Interviewer: The target is ribosomal silencing factor RsfS from Clostridia: MTPEQTLEAIVRAADSKKARDITAIRVFEQTTLTDYFVVMTGTSTTHIRALSEEIELKLKREHEVVPHHIEGITSNWILMDYTSVVVHIFLEEARELYAIERLWSDAQKVDVEPYLVKKEEEAK

The starting antibody Fv is: VH: QVQLVQSGAEVKKPGASVKVSCKAFGYTFTVYLMHWVRQAPGQGLEWVGWIFPRLGDTRYAQKFQGRVTMTRDTSISTAYMELSRLRSDDTAVYYCARNTLIYFFELDSWGQGTMVTVSS VL: DIQMTQSPSSVSASVGDRVTIACQASQYIIDPLNWYQQRPGKAPQLLIYKASNLQSGVPSRFSGSGSGTDFTLTINSLQPEDFATYYCQQDHGYPLTFGGGTKLEIK

Structure prediction before any mutation:
């Protein structure tokens, strides 16, 4: 899968499990560590674990892609390293503390709106 | 090999300023946090703050706010910490330390330390 | 600020002994706790990150455990090079804070 396809799959899986404030940042031009960061908020340690599990399950089942590394499963911050995409799943306080978005504020934000679930079933 | 090489010891009078340097080798300087941590003689470790060299963003412990300035020169992979209005209780070894990755605040590589002595 | 309380402040032990060092946080921090070793006259070195993960190159006789407020560092089969001061450090909240240290003396 391309980095963009991986990013899309991650965002769709996270949104299906109600991740909040999903932000994607293109860092390809700023660092060689990865191509994209995807940052999101969960409401509890149970929720951020569920987000991580859903992302992992969907990417493996639907795309046969597994993460190179997962860290922080019992923490207030879970990292999933998909090589070209690094996923950060935070509790709100941790997101403010680590400030990933501020550290990379000169990087291009990716429009993730096309990947989010529409409220069509609610509009009926 | 990751290596952090700091400037030499400094002796200062109260009210003066000191600027300590930390030159980085063996990694991409601009994409890791550089922390400063101090240790008074016979005492434990105290976090002063960090700088992100890429954009020059900083975060300081509130205790040092207004007296510390952290800067860098990315062309020579060097971080700096300047502490002003020195007092005798600022006497300490000042370490620079690298954050392992942008994942967590794990200080995996440390400079050799710079002794700053403040005495009248 | 999150205060980190280490105990004991010092310990004397013999080569081959098992030593346990405790670190207690003043509030619940889950597991973002690190351990450092500082040999006399040297800079600290990272031993353990996120409570229980050994840094690359750290001997397997070192182990860490705990979560929430109570954390431990254990050294099995103490060696002469383990003579040092050990610090815990939390990264749950600003400012980052260290424990007061535990000095390990080998006799």
């Amino acid at each position: 899968m391309t980095p963009e396809q991986t990013l899309e799959a991650i965002v769709r899986a996270a949104d299906s499990k109600k991740a909040r404030d999903i932000t994607a940042i293109r860092v390809f031009e700023q660092t060689t560590l990865t191509d994209y960061f995807v940052v999101m908020t969960g409401t509890s340690t149970t929720h951020i674990r569920a987000l991580s599990e859903e992302i992992e399950l969907k990417l493996k089942r639907e795309h046969e892609v597994v993460p190179h590394h997962i860290e922080g499963i019992t923490s207030n911050w879970i990292l999933m390293d998909y090589t070209s995409v690094v996923v950060h799943i935070f509790l709100e306080e941790a997101r403010e503390l680590y400030a990933i978005e501020r550290l990379w504020s000169d990087a291009q934000k990716v429009d993730v709106e096309p990947y989010l679930v529409k409220k069509e079933e609610e509009a009926k | 090999q990751v290596q952090l090489v700091q400037s030499g010891a400094e002796v200062k009078k109260p009210g003066a300023s000191v600027k300590v340097s930390c030159k980085a080798f063996g990694y991409t300087f601009t994409v890791y946090l550089m922390h400063w941590v101090r240790q008074a003689p016979g005492q434990g470790l105290e976090w002063v703050g960090w700088i992100f060299p890429r954009l020059g963003d900083t975060r300081y412990a509130q205790k040092f706010q207004g007296r510390v300035t952290m800067t860098r020169d990315t062309s020579i992979s060097t971080a700096y910490m300047e502490l002003s209005r020195l007092r005798s209780d600022d006497t300490a070894v000042y370490y620079c330390a690298r954050n392992t990755l942008i994942y967590f605040f794990e200080l995996d590589s440390w400079g050799q330390g710079t002794m700053v002595t403040v005495s009248s | 600020d999150i205060q980190m309380t280490q105990s004991p402040s010092s310990v004397s032990a013999s080569v081959g002994d098992r030593v346990t060092i405790a670190c207690q946080a003043s509030q619940y921090i889950i597991d973002p706790l690190n351990w450092y070793q500082q040999r006399p006259g040297k800079a600290p070195q990272l031993l353990i990150y996120k409570a229980s993960n050994l840094q690359s190159g750290v001997p397997s006789r070192f182990s860490g455990s705990g979560s929430g407020t109570d954390f431990t560092l254990t050294i099995n089969s103490l060696q002469p090079e383990d003579f040092a001061t050990y610090y815990c450090q939390q990264d749950h909240g600003y400012p980052l804070t260290f424990g007061g240290g535990t000095k390990l003396e080998i006799k």

Designer: The structures and binding changes are all computed predictions, not measurements.

Interviewer: Numbering each chain sequentially, with H: for heavy, L: for light and no prefix for the target, how would H:Trp50Arg change engagement?

Designer: It weakens predicted engagement. In CDR-H2, H:Trp50 rests against Leu103, and the mutant cannot be placed reliably. A charged side chain probably suits that leucine less than a broad aromatic ring does. The starting design remains our reference.

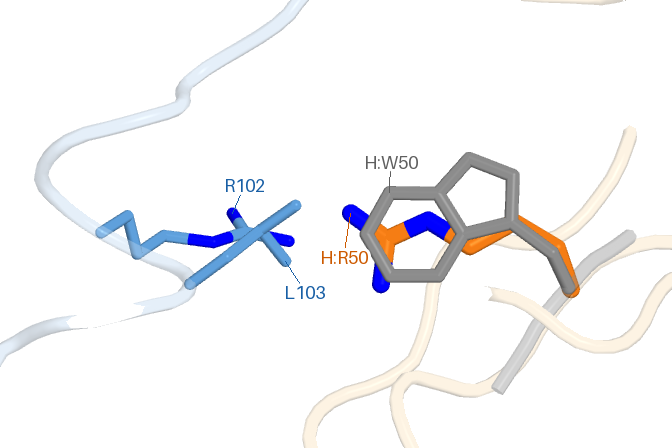
H:Trp50Arg overlaid on the reference pose near Arg102 and Leu103, with the old side chain gray, the new one orange and target residues blue. In every panel, a dashed line is a polar contact in that particular model; a bond that most other predictions lack is treated as absent in the text.

Interviewer: What's the verdict on H:Asp57Glu?

Designer: Indifferent, with no real predicted change. The CDR-H2 aspartate grazes Arg102 and Leu103. The longer glutamate packs against both and forms a salt bridge with Arg102, but that brings no evident advantage, so the reference stays.

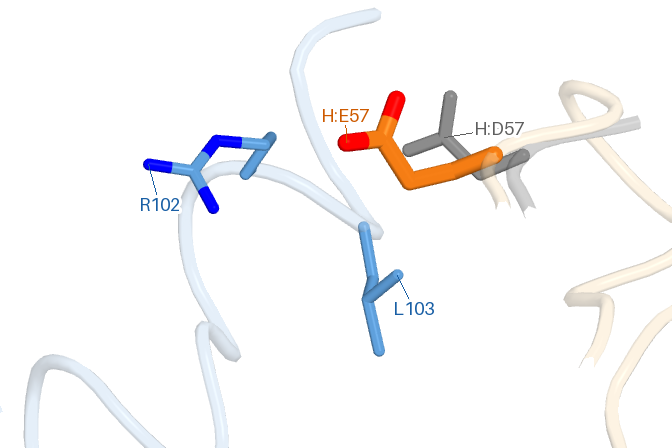
H:Asp57Glu beside target Arg102 and Leu103.

Interviewer: Is H:Arg54Tyr+H:Phe104Tyr deleterious to binding?

Designer: Yes, it is predicted to be. H:Arg54 in CDR-H2 lies against Gln30 and Trp104 and pairs with Asp106, while H:Phe104 in CDR-H3 touches Trp77. The mutant's pose is uncertain. Losing the salt bridge could matter, but neither substitution can be blamed separately.

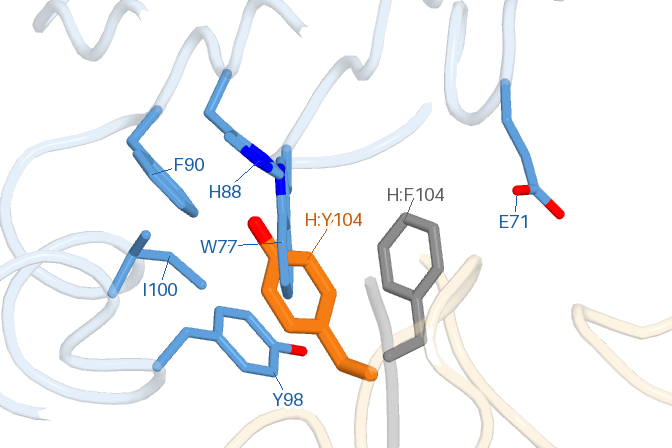
H:Phe104Tyr overlaid on the reference pose near target Glu71, Trp77 and Tyr98.

Interviewer: Would L:Leu96Phe tighten or loosen the grip?

Designer: Tighten it, in the model, and this becomes the reference. Neither residue at this CDR-L3 position contacts the target steadily, so the effect is presumably indirect. Around Glu71, L:Tyr49 gains a hydrogen bond and a close like-charge encounter with H:Glu106 disappears. That may outweigh losing L:Lys50's packing there and L:Tyr94's hydrogen bond to the Leu97 backbone.

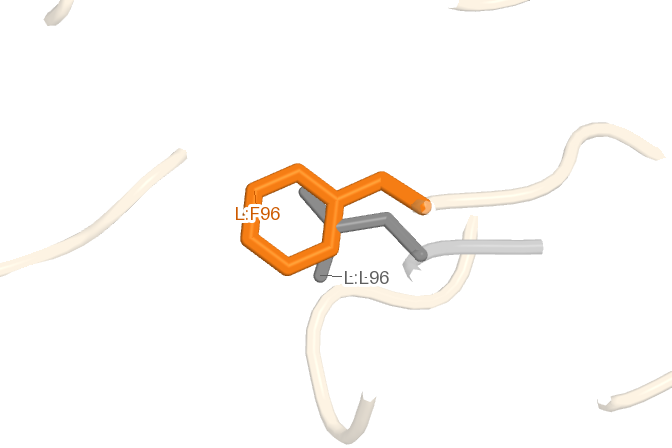
L:Leu96Phe, with no target residue near enough to be drawn.

Interviewer: How would L:Pro32Asn change engagement?

Designer: It greatly strengthens predicted engagement and joins the reference. The CDR-L1 proline has no consistent contact, whereas asparagine hydrogen-bonds to Asn76, plausibly giving that polar loop a matching partner. H:Phe105 also gains packing against Leu97, and L:Tyr94 recovers its bond to that residue's backbone, although L:Asp91 loses its backbone hydrogen bond to Tyr98.

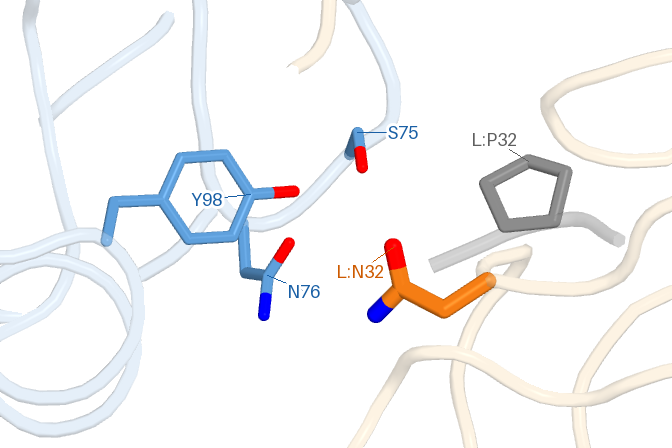
L:Pro32Asn with target Ser75, Asn76 and Tyr98.

Interviewer: What's the verdict on H:Arg54Glu+H:Tyr103Arg?

Designer: Unfavorable, with far weaker predicted binding and no dependable pose. In the reference, H:Arg54 contacts Gln30, Trp104 and Asp106, and H:Tyr103 in CDR-H3 leans on Trp77. The pair would put an acid near Asp106 and take an aromatic partner from Trp77. Either or both could hurt.

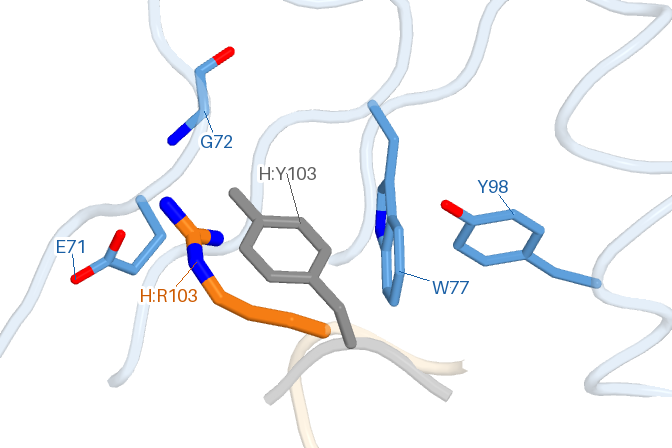
H:Tyr103Arg overlaid on the reference pose near target Glu71, Trp77 and Tyr98.

Interviewer: Is L:His92Asn deleterious?

Designer: Yes, severely so in the prediction. Yet both histidine and asparagine only brush Asn76 and Leu97 from CDR-L3, so the contacts don't explain the loss. The histidine stays.

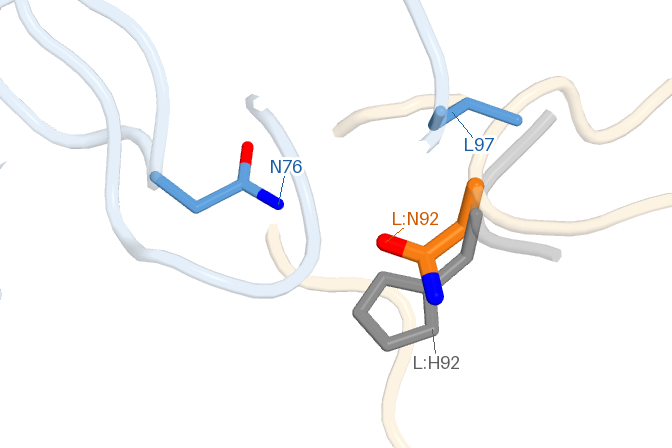
L:His92Asn near target Asn76 and Leu97.

Interviewer: Would L:Ile30Tyr tighten or loosen the grip?

Designer: Likely neither, by the prediction, so the reference keeps isoleucine. That CDR-L1 residue touches Asn76, and the larger tyrosine also reaches Thr45 and Ser75. Elsewhere, H:Tyr32 meets target Leu33 and L:Asn53 hydrogen-bonds to Glu71, but L:Tyr94 loses its bond to the Leu97 backbone. The gains and the loss may cancel.

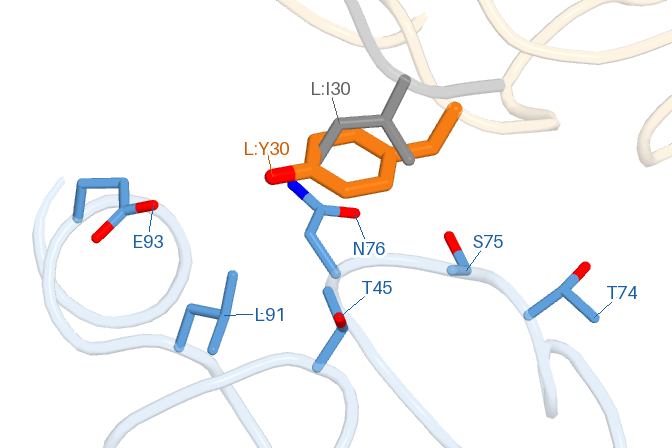
L:Ile30Tyr with target Thr45, Ser75 and Asn76.

Interviewer: How would H:Phe52Met change engagement?

Designer: It weakens modelled engagement. The CDR-H2 phenylalanine covers both Leu103 and Trp104, while methionine holds only Leu103. H:Asp57 also slips off Leu103, and a new hydrogen bond from H:Arg54 to that leucine's backbone does not compensate. A flat ring seems to span this patch better than a flexible chain.

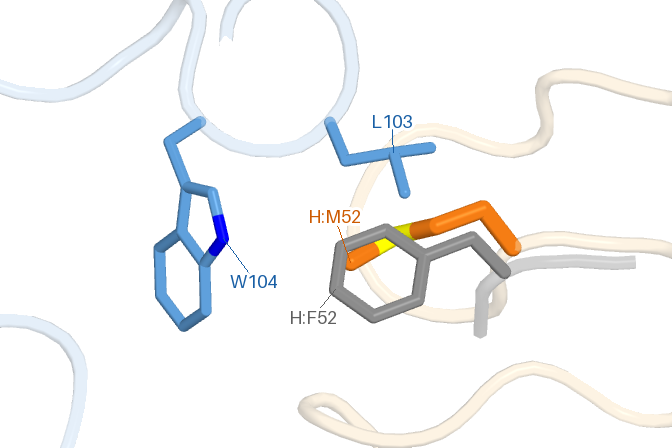
H:Phe52Met beside target Leu103 and Trp104.

Interviewer: And the verdict on H:Phe52His?

Designer: Unfavorable, with much weaker binding expected. The mutant has no trustworthy placement, so its contacts are unknown. Histidine is aromatic, but smaller and more polar than phenylalanine. Taken with methionine, this suggests that Leu103 and Trp104 prefer a partner that is both flat and nonpolar.

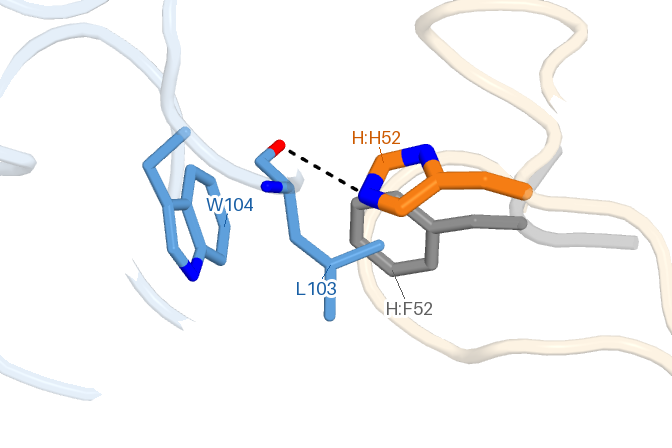
H:Phe52His beside target Leu103 and Trp104.

Interviewer: Is H:Phe104Gly+L:Ile30Tyr deleterious?

Designer: No, it is predicted to be advantageous, and both substitutions enter the reference. H:Phe104 by now only skims Trp77, as does glycine, while L:Tyr30 keeps the Asn76 contact and adds Thr45. H:Ile102 gains packing against Leu79 and Val86, and H:Tyr103 hydrogen-bonds to the Trp77 backbone, though H:Asp57 leaves Leu103.

Since L:Ile30Tyr alone is neutral, the glycine appears to matter, either by itself or together with the tyrosine. Less bulk and a freer backbone may let CDR-H3 settle against the target's strands.

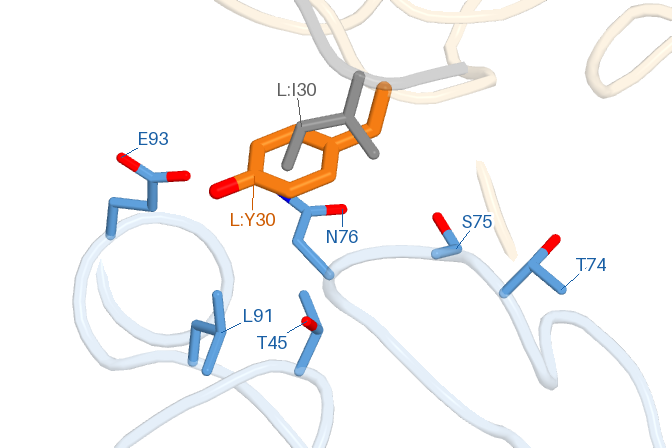
L:Ile30Tyr in the double mutant, with target Thr45, Ser75 and Asn76.

Interviewer: Would L:Asp31Trp tighten or loosen the grip?

Designer: Loosen it, the model says. The CDR-L1 aspartate both touches Ser75 and hydrogen-bonds to it, whereas tryptophan keeps only the packing. L:Tyr30 gains contact with Ser75, but H:Ile102 loses Val86. A small hydrogen-bond acceptor probably serves this serine better than a bulky ring.

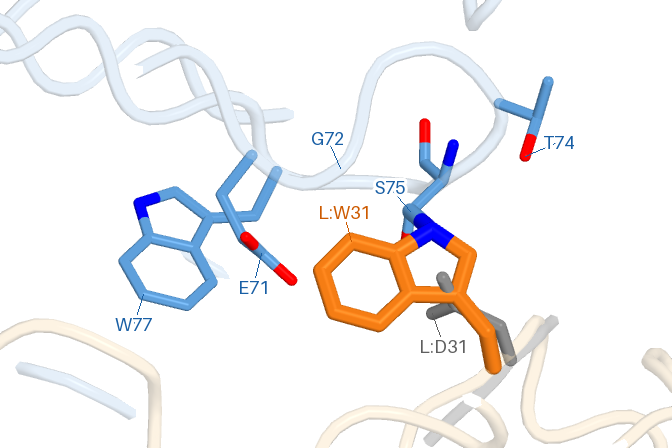
L:Asp31Trp near target Thr74, Ser75 and Trp77.

Interviewer: How would L:Tyr30Gln change engagement?

Designer: It sharply weakens predicted engagement. Tyrosine lies against Thr45 and Asn76, and with glutamine no convincing pose emerges. Because isoleucine and tyrosine fare alike in the earlier comparison, the position may need nonpolar packing surface, which a flexible amide supplies poorly.

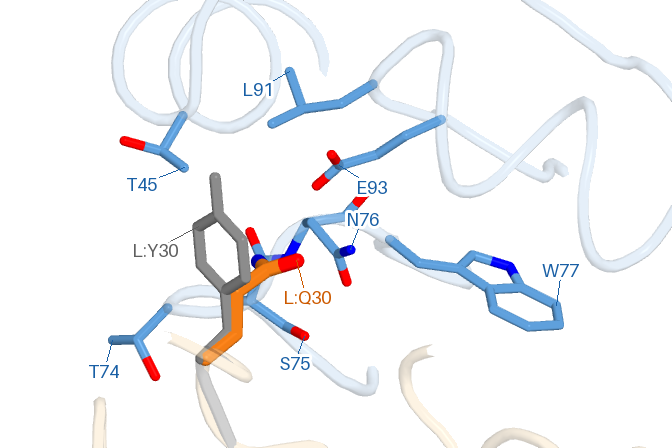
L:Tyr30Gln overlaid on the reference pose near target Thr45, Ser75 and Asn76.

Interviewer: What's the verdict on H:Arg54Gly+H:Leu55Phe?

Designer: Unfavorable, with far weaker computed binding. Glycine gives up the Asp106 salt bridge and the packing against Gln30 and Trp104. Next door in CDR-H2, phenylalanine keeps the leucine's Asp106 contact and adds Leu103 and Trp104. The binder shifts, however: H:Leu101 leaves target Leu33, and H:Ile102 loses both Val86 and its backbone hydrogen bond to Tyr98. Removing the arginine is a plausible cause, but the larger ring could also contribute.

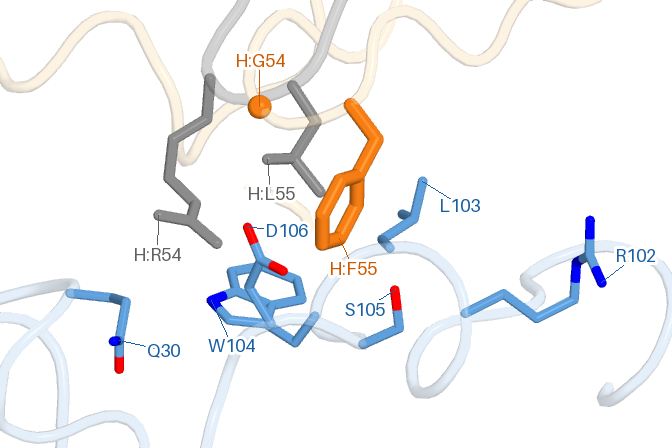
H:Arg54Gly+H:Leu55Phe with target Gln30, Leu103, Trp104 and Asp106.

Interviewer: Is H:Leu101Glu deleterious?

Designer: No, it is predicted to be neutral, and the reference stands. Both side chains rest on target Leu33 from CDR-H3, so glutamate's methylene groups may offer enough surface. H:Ile102 loses its backbone bond to Tyr98 without evident cost.

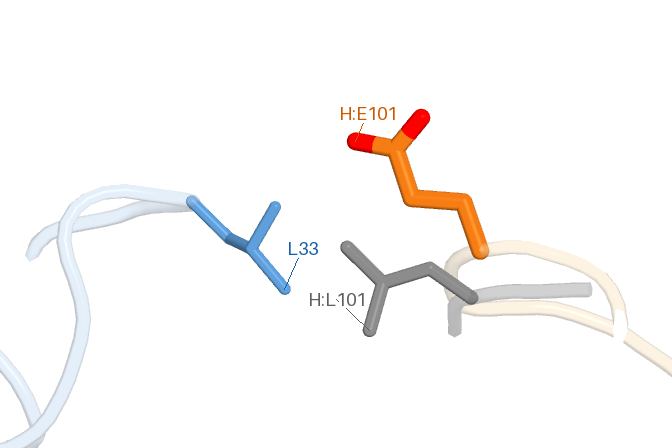
H:Leu101Glu beside target Leu33.

Interviewer: Which design ranks highest overall?

Designer: The one carrying L:Leu96Phe+L:Pro32Asn+H:Phe104Gly+L:Ile30Tyr. It is predicted to bind far better than the start, and its interface is modelled with confidence.

Its sequence is: VH: QVQLVQSGAEVKKPGASVKVSCKAFGYTFTVYLMHWVRQAPGQGLEWVGWIFPRLGDTRYAQKFQGRVTMTRDTSISTAYMELSRLRSDDTAVYYCARNTLIYGFELDSWGQGTMVTVSS VL: DIQMTQSPSSVSASVGDRVTIACQASQYIYDNLNWYQQRPGKAPQLLIYKASNLQSGVPSRFSGSGSGTDFTLTINSLQPEDFATYYCQQDHGYPFTFGGGTKLEIK

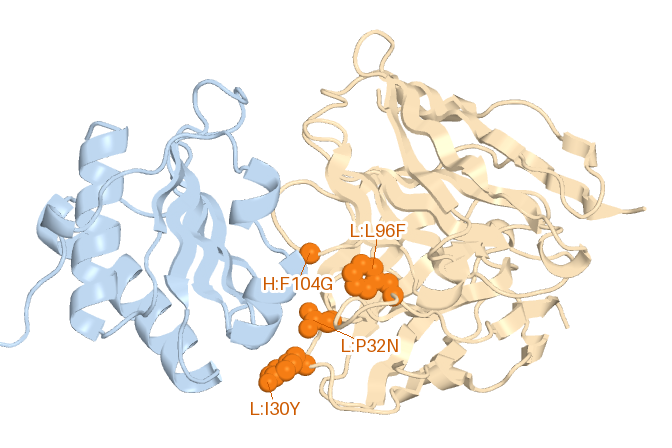
The whole final complex, with the target pale blue, the binder pale orange and side chains that differ from the start as orange spheres.

Interviewer: What does this target want from a binder?

Designer: The predictions favor nonpolar aromatic cover for Leu103 and Trp104, with H:Trp50 on the leucine and H:Phe52 across both. Beside them, they favor a long, positive H:Arg54 reaching Asp106. Every mutant replacing that arginine ranks lower, although each carries a second substitution.

In CDR-H3, they favor hydrophobic H:Ile102 against Leu79 and Val86, aromatic H:Tyr103 along Trp77, and H:Phe105 against Leu97 and Tyr98. H:Gly104 suits this loop, at least alongside L:Tyr30.

On the light chain, they favor a substantial packing surface at L:Tyr30, followed by small hydrogen-bonding partners: L:Asp31 for Ser75 and L:Asn32 for Asn76. L:Tyr94 bonds to the Leu97 backbone, while L:His92 and L:Phe96 are preferred despite little or no direct contact.

Glutamate in place of H:Asp57 or H:Leu101 makes little computed difference. The predictions argue against arginine in place of H:Trp50, a flexible or polar replacement for H:Phe52, glutamine for L:Tyr30, asparagine for L:His92, and bulk that costs L:Asp31 its hydrogen bond.